The target is a PAS domain-containing protein from Hyphomicrobiales, and the sequence used may be only one domain of it.

Target sequence: MTPFALPEKLDRDLVPVQSYWDGLRRAGNEMPFWDDVKQPVLEELGTGALLIDVFAQPERFRFNFLSRALNQGAASTLKGRFADEGALPHPFEYLRAQASAAVEARKPTYYRHEGDGGYARLLLPMWGDGRISMLLGAISSV

Starting binder, a 77-residue minibinder: GEEELAEFIIRILAEAIPDDEEEREKLERIIRNAKNIEELFILLLARAIKLHKKGKLDEEAFDQVFEAFEAFRRLRQ

A model of the two together, with the target as the first chain:
Amino acid sequence: MTPFALPEKLDRDLVPVQSYWDGLRRAGNEMPFWDDVKQPVLEELGTGALLIDVFAQPERFRFNFLSRALNQGAASTLKGRFADEGALPHPFEYLRAQASAAVEARKPTYYRHEGDGGYARLLLPMWGDGRISMLLGAISSV
Amino acid sequence: GEEELAEFIIRILAEAIPDDEEEREKLERIIRNAKNIEELFILLLARAIKLHKKGKLDEEAFDQVFEAFEAFRRLRQ
């Protein structure tokens, strides 16, 4: 059991992003290639969506794209920044830990933040250049 | 079949937004521009989620949309 395992029943608000990710998988592959993602579609999936670049040796995560729903307030400065360069604002609590878990497990991950301002977050690994090189993320208020 | 499920969802969404020109235009664009049936269902569900959050689609209608989406997924398995 991992701290970022998917729940038995995924939040309905996150189903479109998960379904999009799953539908991009080519036959026999456990995850899609990030080259198959169409960024304009991400704006239409009903939740805040993002893309995160994954680096290796050392492992680092960089914000690549944030949908308009996420790209507001303090988060409007995140594009191009690494997740390890300072404290991350809401709703990115524990983002690095979850991202690392997605890379290690090679499968979808989930985090639920309880209380006022609660949210649920998916991070979904994607293949590129012979490794996991990008994550598709989705965040929905709870 | 799949087409009948899509028409069912589209009818529910259209009936939820009879006088909302912006939302009706978005729905029409989804129907016209989806690359394939799977993308159509995903975008229709996403629109249903948005309308539900806006209070334009009640819980019963949303449940019907979600169940139709799940039925589509079972057909594709």

Every structure, contact and effect on binding described here was computed by a structure prediction model and its interface scoring; nothing was measured.

The first round combined two mutations on the binder's third helix, E38N + A48G. Glu38 sits near the start of that helix and made only marginal contact with the target's Ser19 and Gly23. Ala48, further along, had no lasting contact with the target. E38N swaps a charged side chain for a shorter, neutral, polar one, while A48G removes the only side-chain carbon and usually makes a helix more flexible. The pair was predicted to be beneficial, and the double mutant became the parent sequence. Neither new residue, Asn38 nor Gly48, held a steady contact with the target, so the contacts do not explain the gain. Because the mutations were made together, the credit cannot be divided between them.

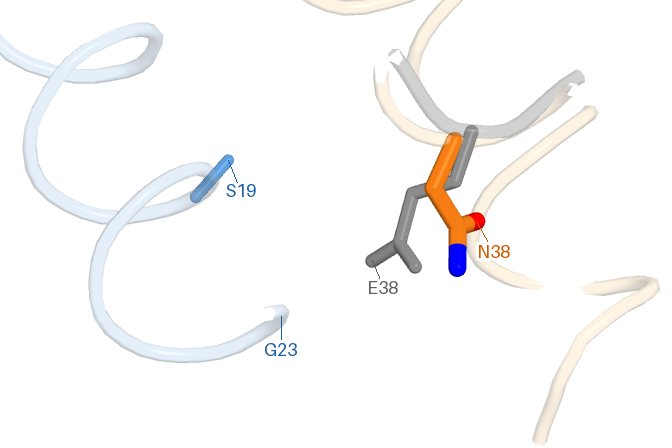
Close-up of E38N, with the old side chain in gray, the new one in orange and the target's Ser19 and Gly23 in blue. Here and below, any dashes link polar atoms that lie close in one sampled model; the text counts only contacts that most of the models share.

The second round made H52R, toward the end of the same helix. In the parent sequence, the binder's His52 only grazed the target's Arg12. Arginine is longer and reliably carries a positive charge, and this part of the target offers both a positive residue, Arg12, and a negative one, Asp13. The mutant scored above its parent and was carried forward. In the model, the binder's Arg52 formed a salt bridge with the target's Asp13, although it also lay close to the like-charged Arg12. Nearby, the binder's Lys50 now packed on the target's Gly46, and the side chain of the binder's Lys53 hydrogen-bonded to the backbone of that same glycine. The likeliest reason for the gain is that the attraction to Asp13 outweighed the repulsion from Arg12.

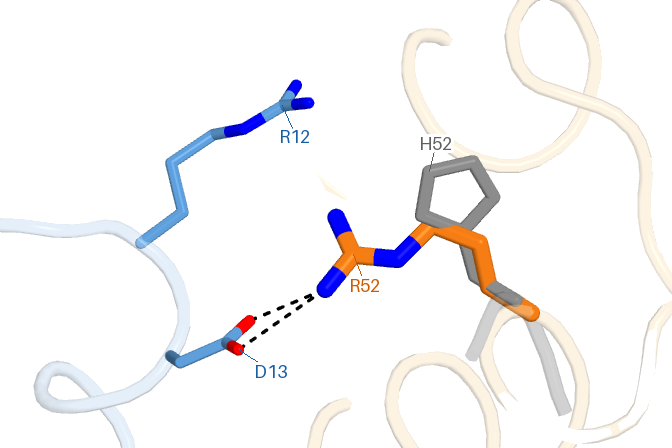
Close-up of H52R, with the target's Arg12 and Asp13.

Round three paired L43F + F66D. The binder's Leu43, on helix 3, packed on the target's Glu44. Its Phe66, on helix 4, lay against the target's Arg12 and Val15. One mutation enlarges a hydrophobic side chain, and the other replaces a large aromatic ring with a small, negatively charged group. Predicted affinity decreased sharply, and the parent sequence stayed as it was. The binder's Phe43 shifted its packing to the target's Val41 and Leu45, while Asp66 gained a salt bridge with Arg12 but no longer touched Val15. The salt bridge from the binder's Glu59 to Arg12 disappeared, as did the hydrogen bond from Lys53 to Gly46. The new charge pair probably did not make up for the lost hydrophobic contact, but this round alone could not say which mutation did the harm.

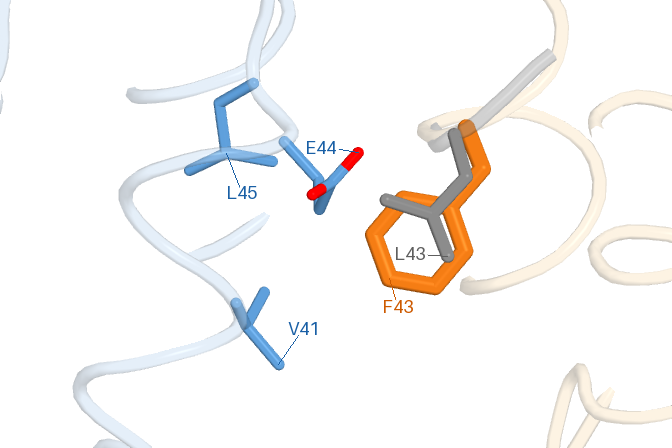
Close-up of L43F, with the target's Val41, Glu44 and Leu45.

Position 43 came up again in round four, this time as L43Q + K50H. The binder's Leu43 was still packing on the target's Glu44, and its Lys50 on Gly46. Glutamine is about as long as leucine but polar; histidine is shorter than lysine and mostly uncharged at neutral pH. The combination ranked worse than the parent sequence, which was kept. Neither Gln43 nor His50 held a steady contact with the target, so two packing interactions were lost at once. That loss is a reasonable explanation for the drop, though the two positions cannot be separated here.

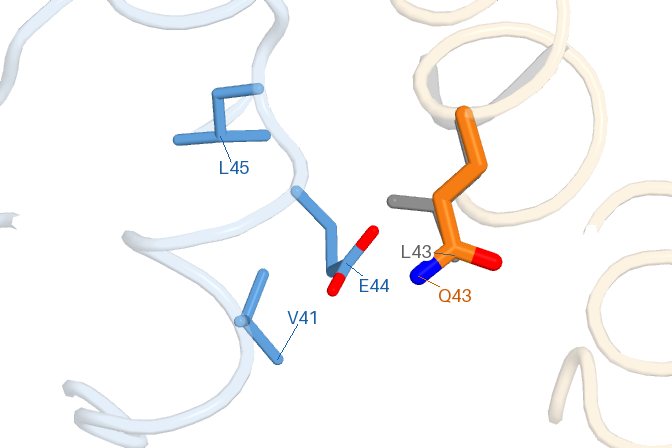
Close-up of L43Q, with the target's Val41, Glu44 and Leu45.

Round five moved to helix 4 with F66H + R73I. The binder's Phe66 packed on the target's Arg12 and Val15, whereas its Arg73 made only slight contact with Val15, Gln18 and Ser19. Histidine keeps an aromatic ring, but a smaller and more polar one; isoleucine exchanges a long, charged side chain for a compact hydrophobic one. By the score, the double mutant was far inferior, and it was set aside. His66 still packed on Arg12 but had lost Val15, and Ile73 found no steady contact. On helix 3, the binder's Ile42 also stopped packing on the target's Tyr20. A smaller, more polar ring may have been a poor match for Val15, but R73I could have contributed too.

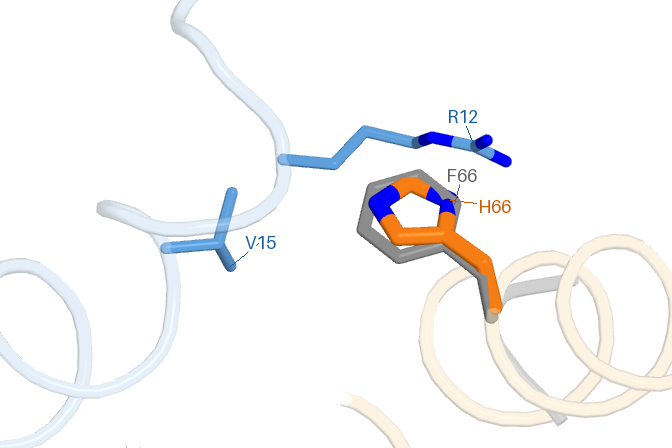
Close-up of F66H, with the target's Arg12 and Val15.

The sixth round tested a single mutation, L45M. The binder's Leu45, in the middle of helix 3, packed on the target's Val15 and Pro16. Methionine is also hydrophobic, but it is longer, unbranched and more flexible. Despite how mild the exchange looks, it was predicted to be strongly deleterious, and the parent sequence was retained. Met45 kept its packing on Pro16 but lost Val15, and the hydrogen bond from the binder's Lys53 to the backbone of Gly46 went as well. The branched shape of leucine probably fills this spot better than methionine's flexible chain.

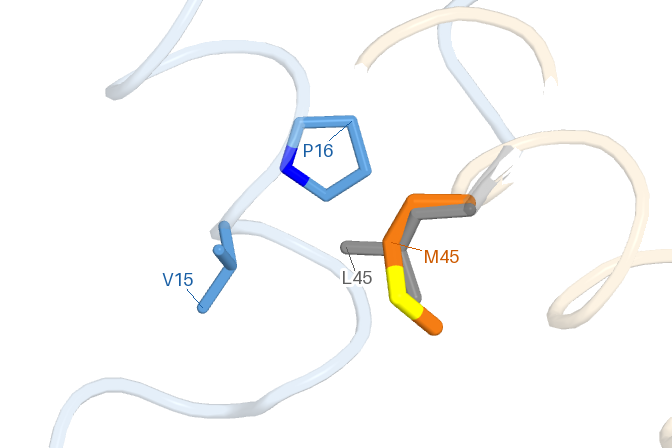
Close-up of L45M, with the target's Val15 and Pro16.

Next came A46W, one position along the helix. The binder's Ala46 packed on the target's Pro16 and Leu45, a small side chain in a well-occupied part of the interface. Tryptophan is the largest of the natural side chains and could offer much more surface. The mutant ranked far worse and was not adopted. Trp46 did make many contacts, packing on the target's Glu44, Leu45, Gly46 and Thr47, and its side chain hydrogen-bonded to the backbone of the target's Leu45. Yet its own contact with Pro16 was gone, the binder's Leu45 lost Val15, and Lys50 and Lys53 both lost Gly46. The likely problem is size: the large ring gained contacts of its own while its neighbors gave theirs up.

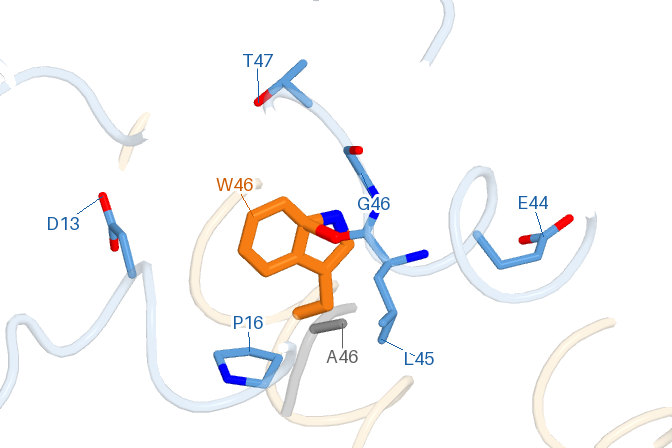
Close-up of A46W, with the target's Asp13, Pro16, Glu44, Leu45, Gly46 and Thr47.

In round eight, F66D was made alone, which allowed the earlier pairing with L43F to be partly untangled. The parent's Phe66 was again packing on the target's Arg12 and Val15. The single mutation also scored far below the parent sequence, so it was enough by itself to cause a large predicted loss. As before, Asp66 formed a salt bridge with Arg12 and gave up Val15, while Glu59 lost its own salt bridge with Arg12. The contacts from Lys50 and Lys53 to Gly46 vanished too. It appears that a second acidic residue near Arg12 replaced an existing charge pair instead of adding to it, at the cost of the hydrophobic packing. The separate effect of L43F remained unknown.

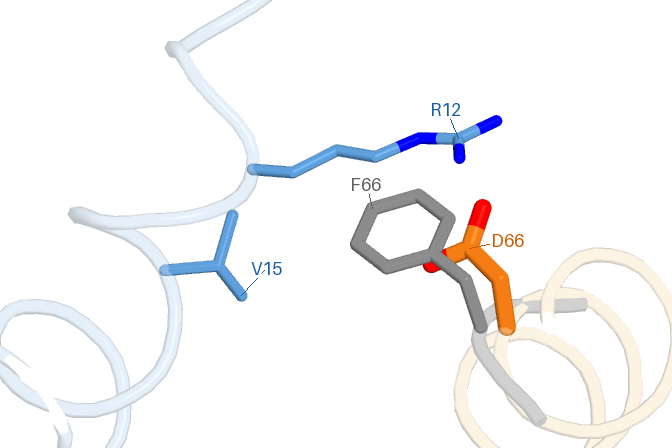
Close-up of F66D, with the target's Arg12 and Val15.

Round nine returned to the start of helix 3 with E39L. The binder's Glu39 had no steady contact with the target. Leucine removes its negative charge and puts a hydrophobic side chain in its place. The mutant was superior by the score and became the new parent sequence. Leu39 now packed on the target's Tyr20, next to the binder's Ile42, which already touched that residue. The simplest reading is that a hydrophobic side chain could use the surface of the tyrosine where a charged one had not.

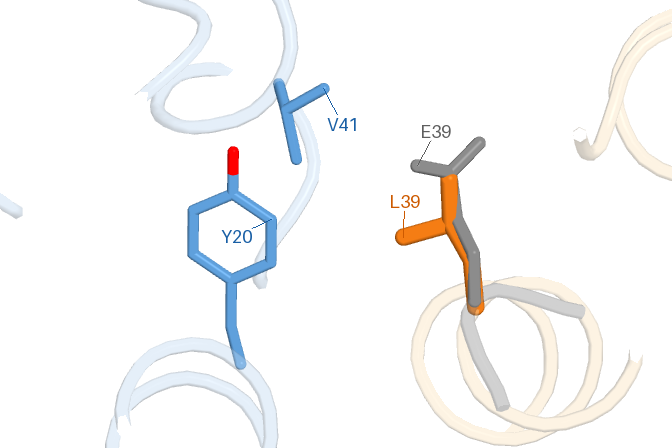
Close-up of E39L, with the target's Tyr20 and Val41.

With Leu39 in place, round ten tried F66Y. The binder's Phe66 still packed on the target's Arg12 and Val15, and tyrosine keeps the full-sized ring while adding a hydroxyl group. This mutation was predicted to be neutral, and the parent sequence was left unchanged. Tyr66 packed on the same two target residues, Arg12 and Val15. Keeping the large ring probably preserved the packing, and the extra hydroxyl brought no visible new contact.

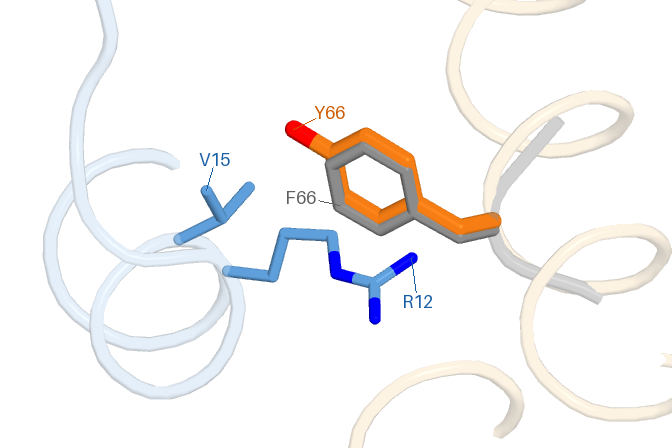
Close-up of F66Y, with the target's Arg12 and Val15.

F69M followed, one helical turn further along helix 4. There the binder's Phe69 packed on the target's Val15. Methionine is hydrophobic as well, but flexible and without a ring. Predicted affinity decreased, and the mutation was not kept. Met69 left Val15 and made only a passing contact with Ser19, while the salt bridge between the binder's Glu59 and the target's Arg12 was lost. A broad, rigid ring seems to suit Val15 better here than a slender chain.

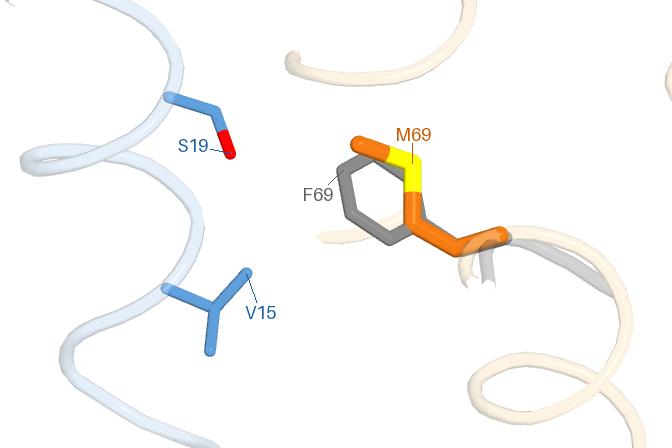
Close-up of F69M, with the target's Val15 and Ser19.

Round twelve looked at position 50 alone, with K50R. The binder's Lys50 packed on the target's Gly46, and arginine is likewise long and positively charged. The score barely distinguished the mutant from the parent sequence, which stayed in place. Arg50 packed on Gly46 just as lysine had. The two side chains are similar in length and charge, which probably makes them interchangeable here.

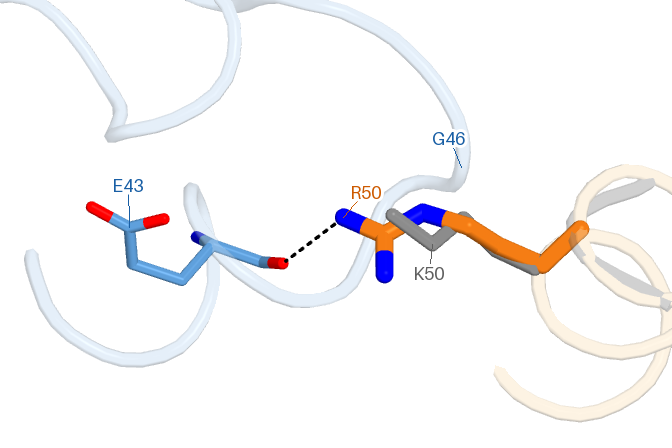
Close-up of K50R, with the target's Glu43 and Gly46.

Two helix 4 mutations came together in round thirteen, E59F + F66M. The binder's Glu59 formed a salt bridge with the target's Arg12, and Phe66 packed on Arg12 and Val15. The first mutation trades a negative charge for an aromatic ring; the second trades a ring for a flexible hydrophobic chain. The result was predicted to be severely deleterious, and the parent sequence stood. Neither Phe59 nor Met66 held a steady contact with the target. The binder's Arg52 also lost its salt bridge with Asp13, and Lys50 its packing on Gly46. Losing both a charge pair and aromatic packing around Arg12 would account for the drop, but the share of each mutation is unknown.

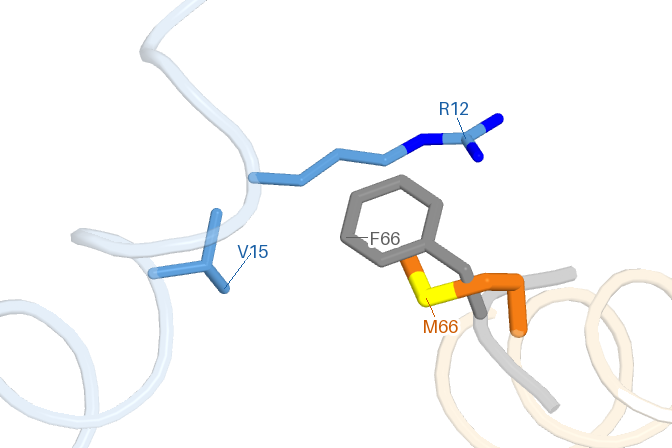
Close-up of F66M, with the target's Arg12 and Val15.

Round fourteen revisited position 45 with L45W. The binder's Leu45 packed on the target's Val15 and Pro16, and tryptophan brings a far larger, aromatic side chain. The mutant scored far below the parent sequence and was dropped. Trp45 packed on Arg12 and Pro16, and its side chain hydrogen-bonded to the backbone of Arg12, but it no longer packed on Val15. Meanwhile the binder's Phe66 lost Val15, and Glu59 lost its salt bridge with Arg12. As at position 46, the bulk probably displaced contacts that were worth more than the ones it made.

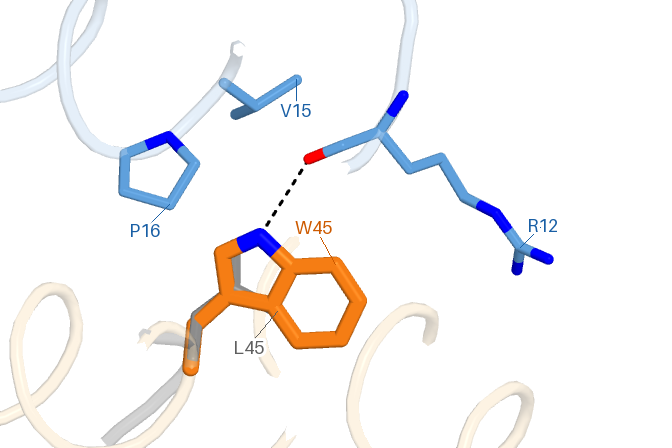
Close-up of L45W, with the target's Arg12, Val15 and Pro16.

N38V then revisited a position from the first round. The parent's Asn38 had no steady contact with the target, and valine would replace its polar group with a small hydrophobic one. Predicted affinity was essentially unchanged, so Asn38 remained. Val38 touched nothing steadily either, which fits a position where the side chain hardly meets the target.

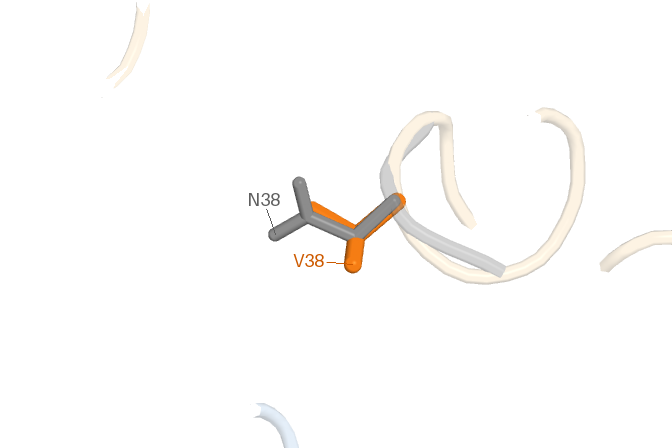
Close-up of N38V; no target residue is close enough to be drawn.

Round sixteen combined R47K + F62M. The binder's Arg47, on helix 3, had no steady contact with the target, while its Phe62, on helix 4, packed on the target's Arg12. Both exchanges are fairly conservative, one keeping the positive charge and the other the hydrophobic character. Together they ranked about level with the parent sequence, which was retained. Lys47 remained without a steady contact and Met62 still packed on Arg12, although the salt bridge from the binder's Arg52 to Asp13 was missing from the model. The preserved packing may explain the small effect, but a gain from one mutation could also have hidden a loss from the other.

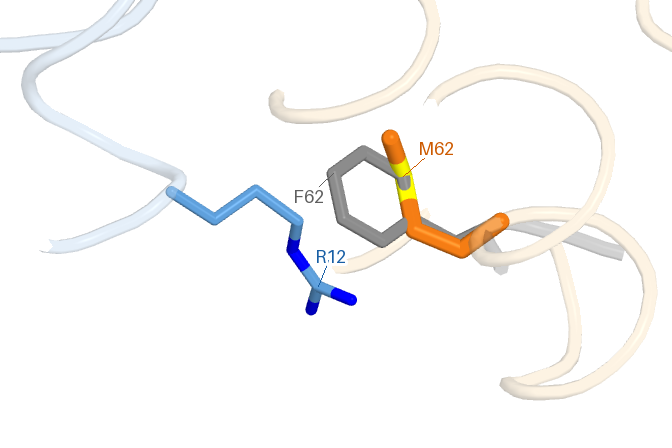
Close-up of F62M, with the target's Arg12.

The best design of the series is therefore the parent sequence as it stood after E39L. It carries E38N, E39L, A48G and H52R, and is predicted to be far superior to the starting binder.

Final design: GEEELAEFIIRILAEAIPDDEEEREKLERIIRNAKNINLLFILLLARGIKLRKKGKLDEEAFDQVFEAFEAFRRLRQ

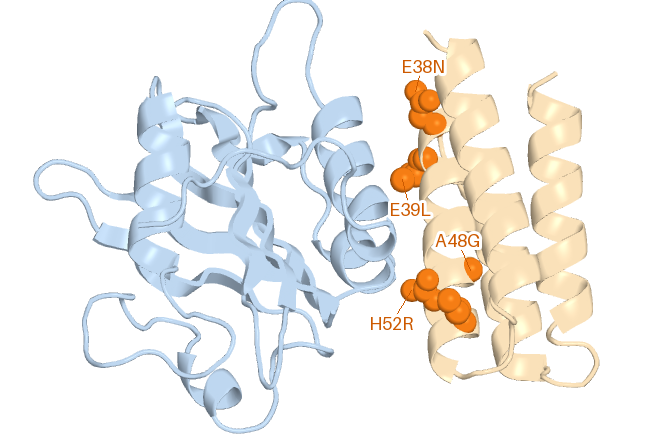
The whole final complex, with the target in pale blue, the binder in pale orange, and the side chains that differ from the start shown as orange spheres.

Taken together, the predictions favor a binder that lays two helices against the target's helical surface from Arg12 to Tyr20 and the nearby stretch from Glu44 to Gly46. On helix 3, position 45 should stay leucine: both a flexible methionine and a bulky tryptophan cost contact with Val15 and scored far worse. Position 46 favors a small residue, since alanine fits and tryptophan did not. Position 39 favors a hydrophobic side chain that can pack on Tyr20. Leucine at 43 is the safe choice, but its alternatives were tried only alongside other mutations.

Charge matters at the edge of this surface. Position 52 favors arginine, which can pair with Asp13, and position 50 accepts either lysine or arginine against Gly46. Histidine at 50 remains in doubt, because it was tested only together with L43Q. Lys53, which reaches both Asp13 and Gly46, was never varied, and neither were Ile42, Ile49 or Asp63; the case for keeping them rests on their modelled contacts alone.

On helix 4, position 66 needs a large aromatic side chain against Arg12 and Val15. Phenylalanine and tyrosine scored alike, aspartate was clearly harmful, and histidine and methionine did badly in combinations. Phenylalanine is also preferred over methionine at 69, while at 62 methionine appears tolerable. Glu59 is worth keeping for its salt bridge with Arg12, though its replacement was never tested alone. The main things to avoid are an acidic residue in place of the ring at 66, and extra bulk at 45 or 46, where new contacts came at the expense of established ones.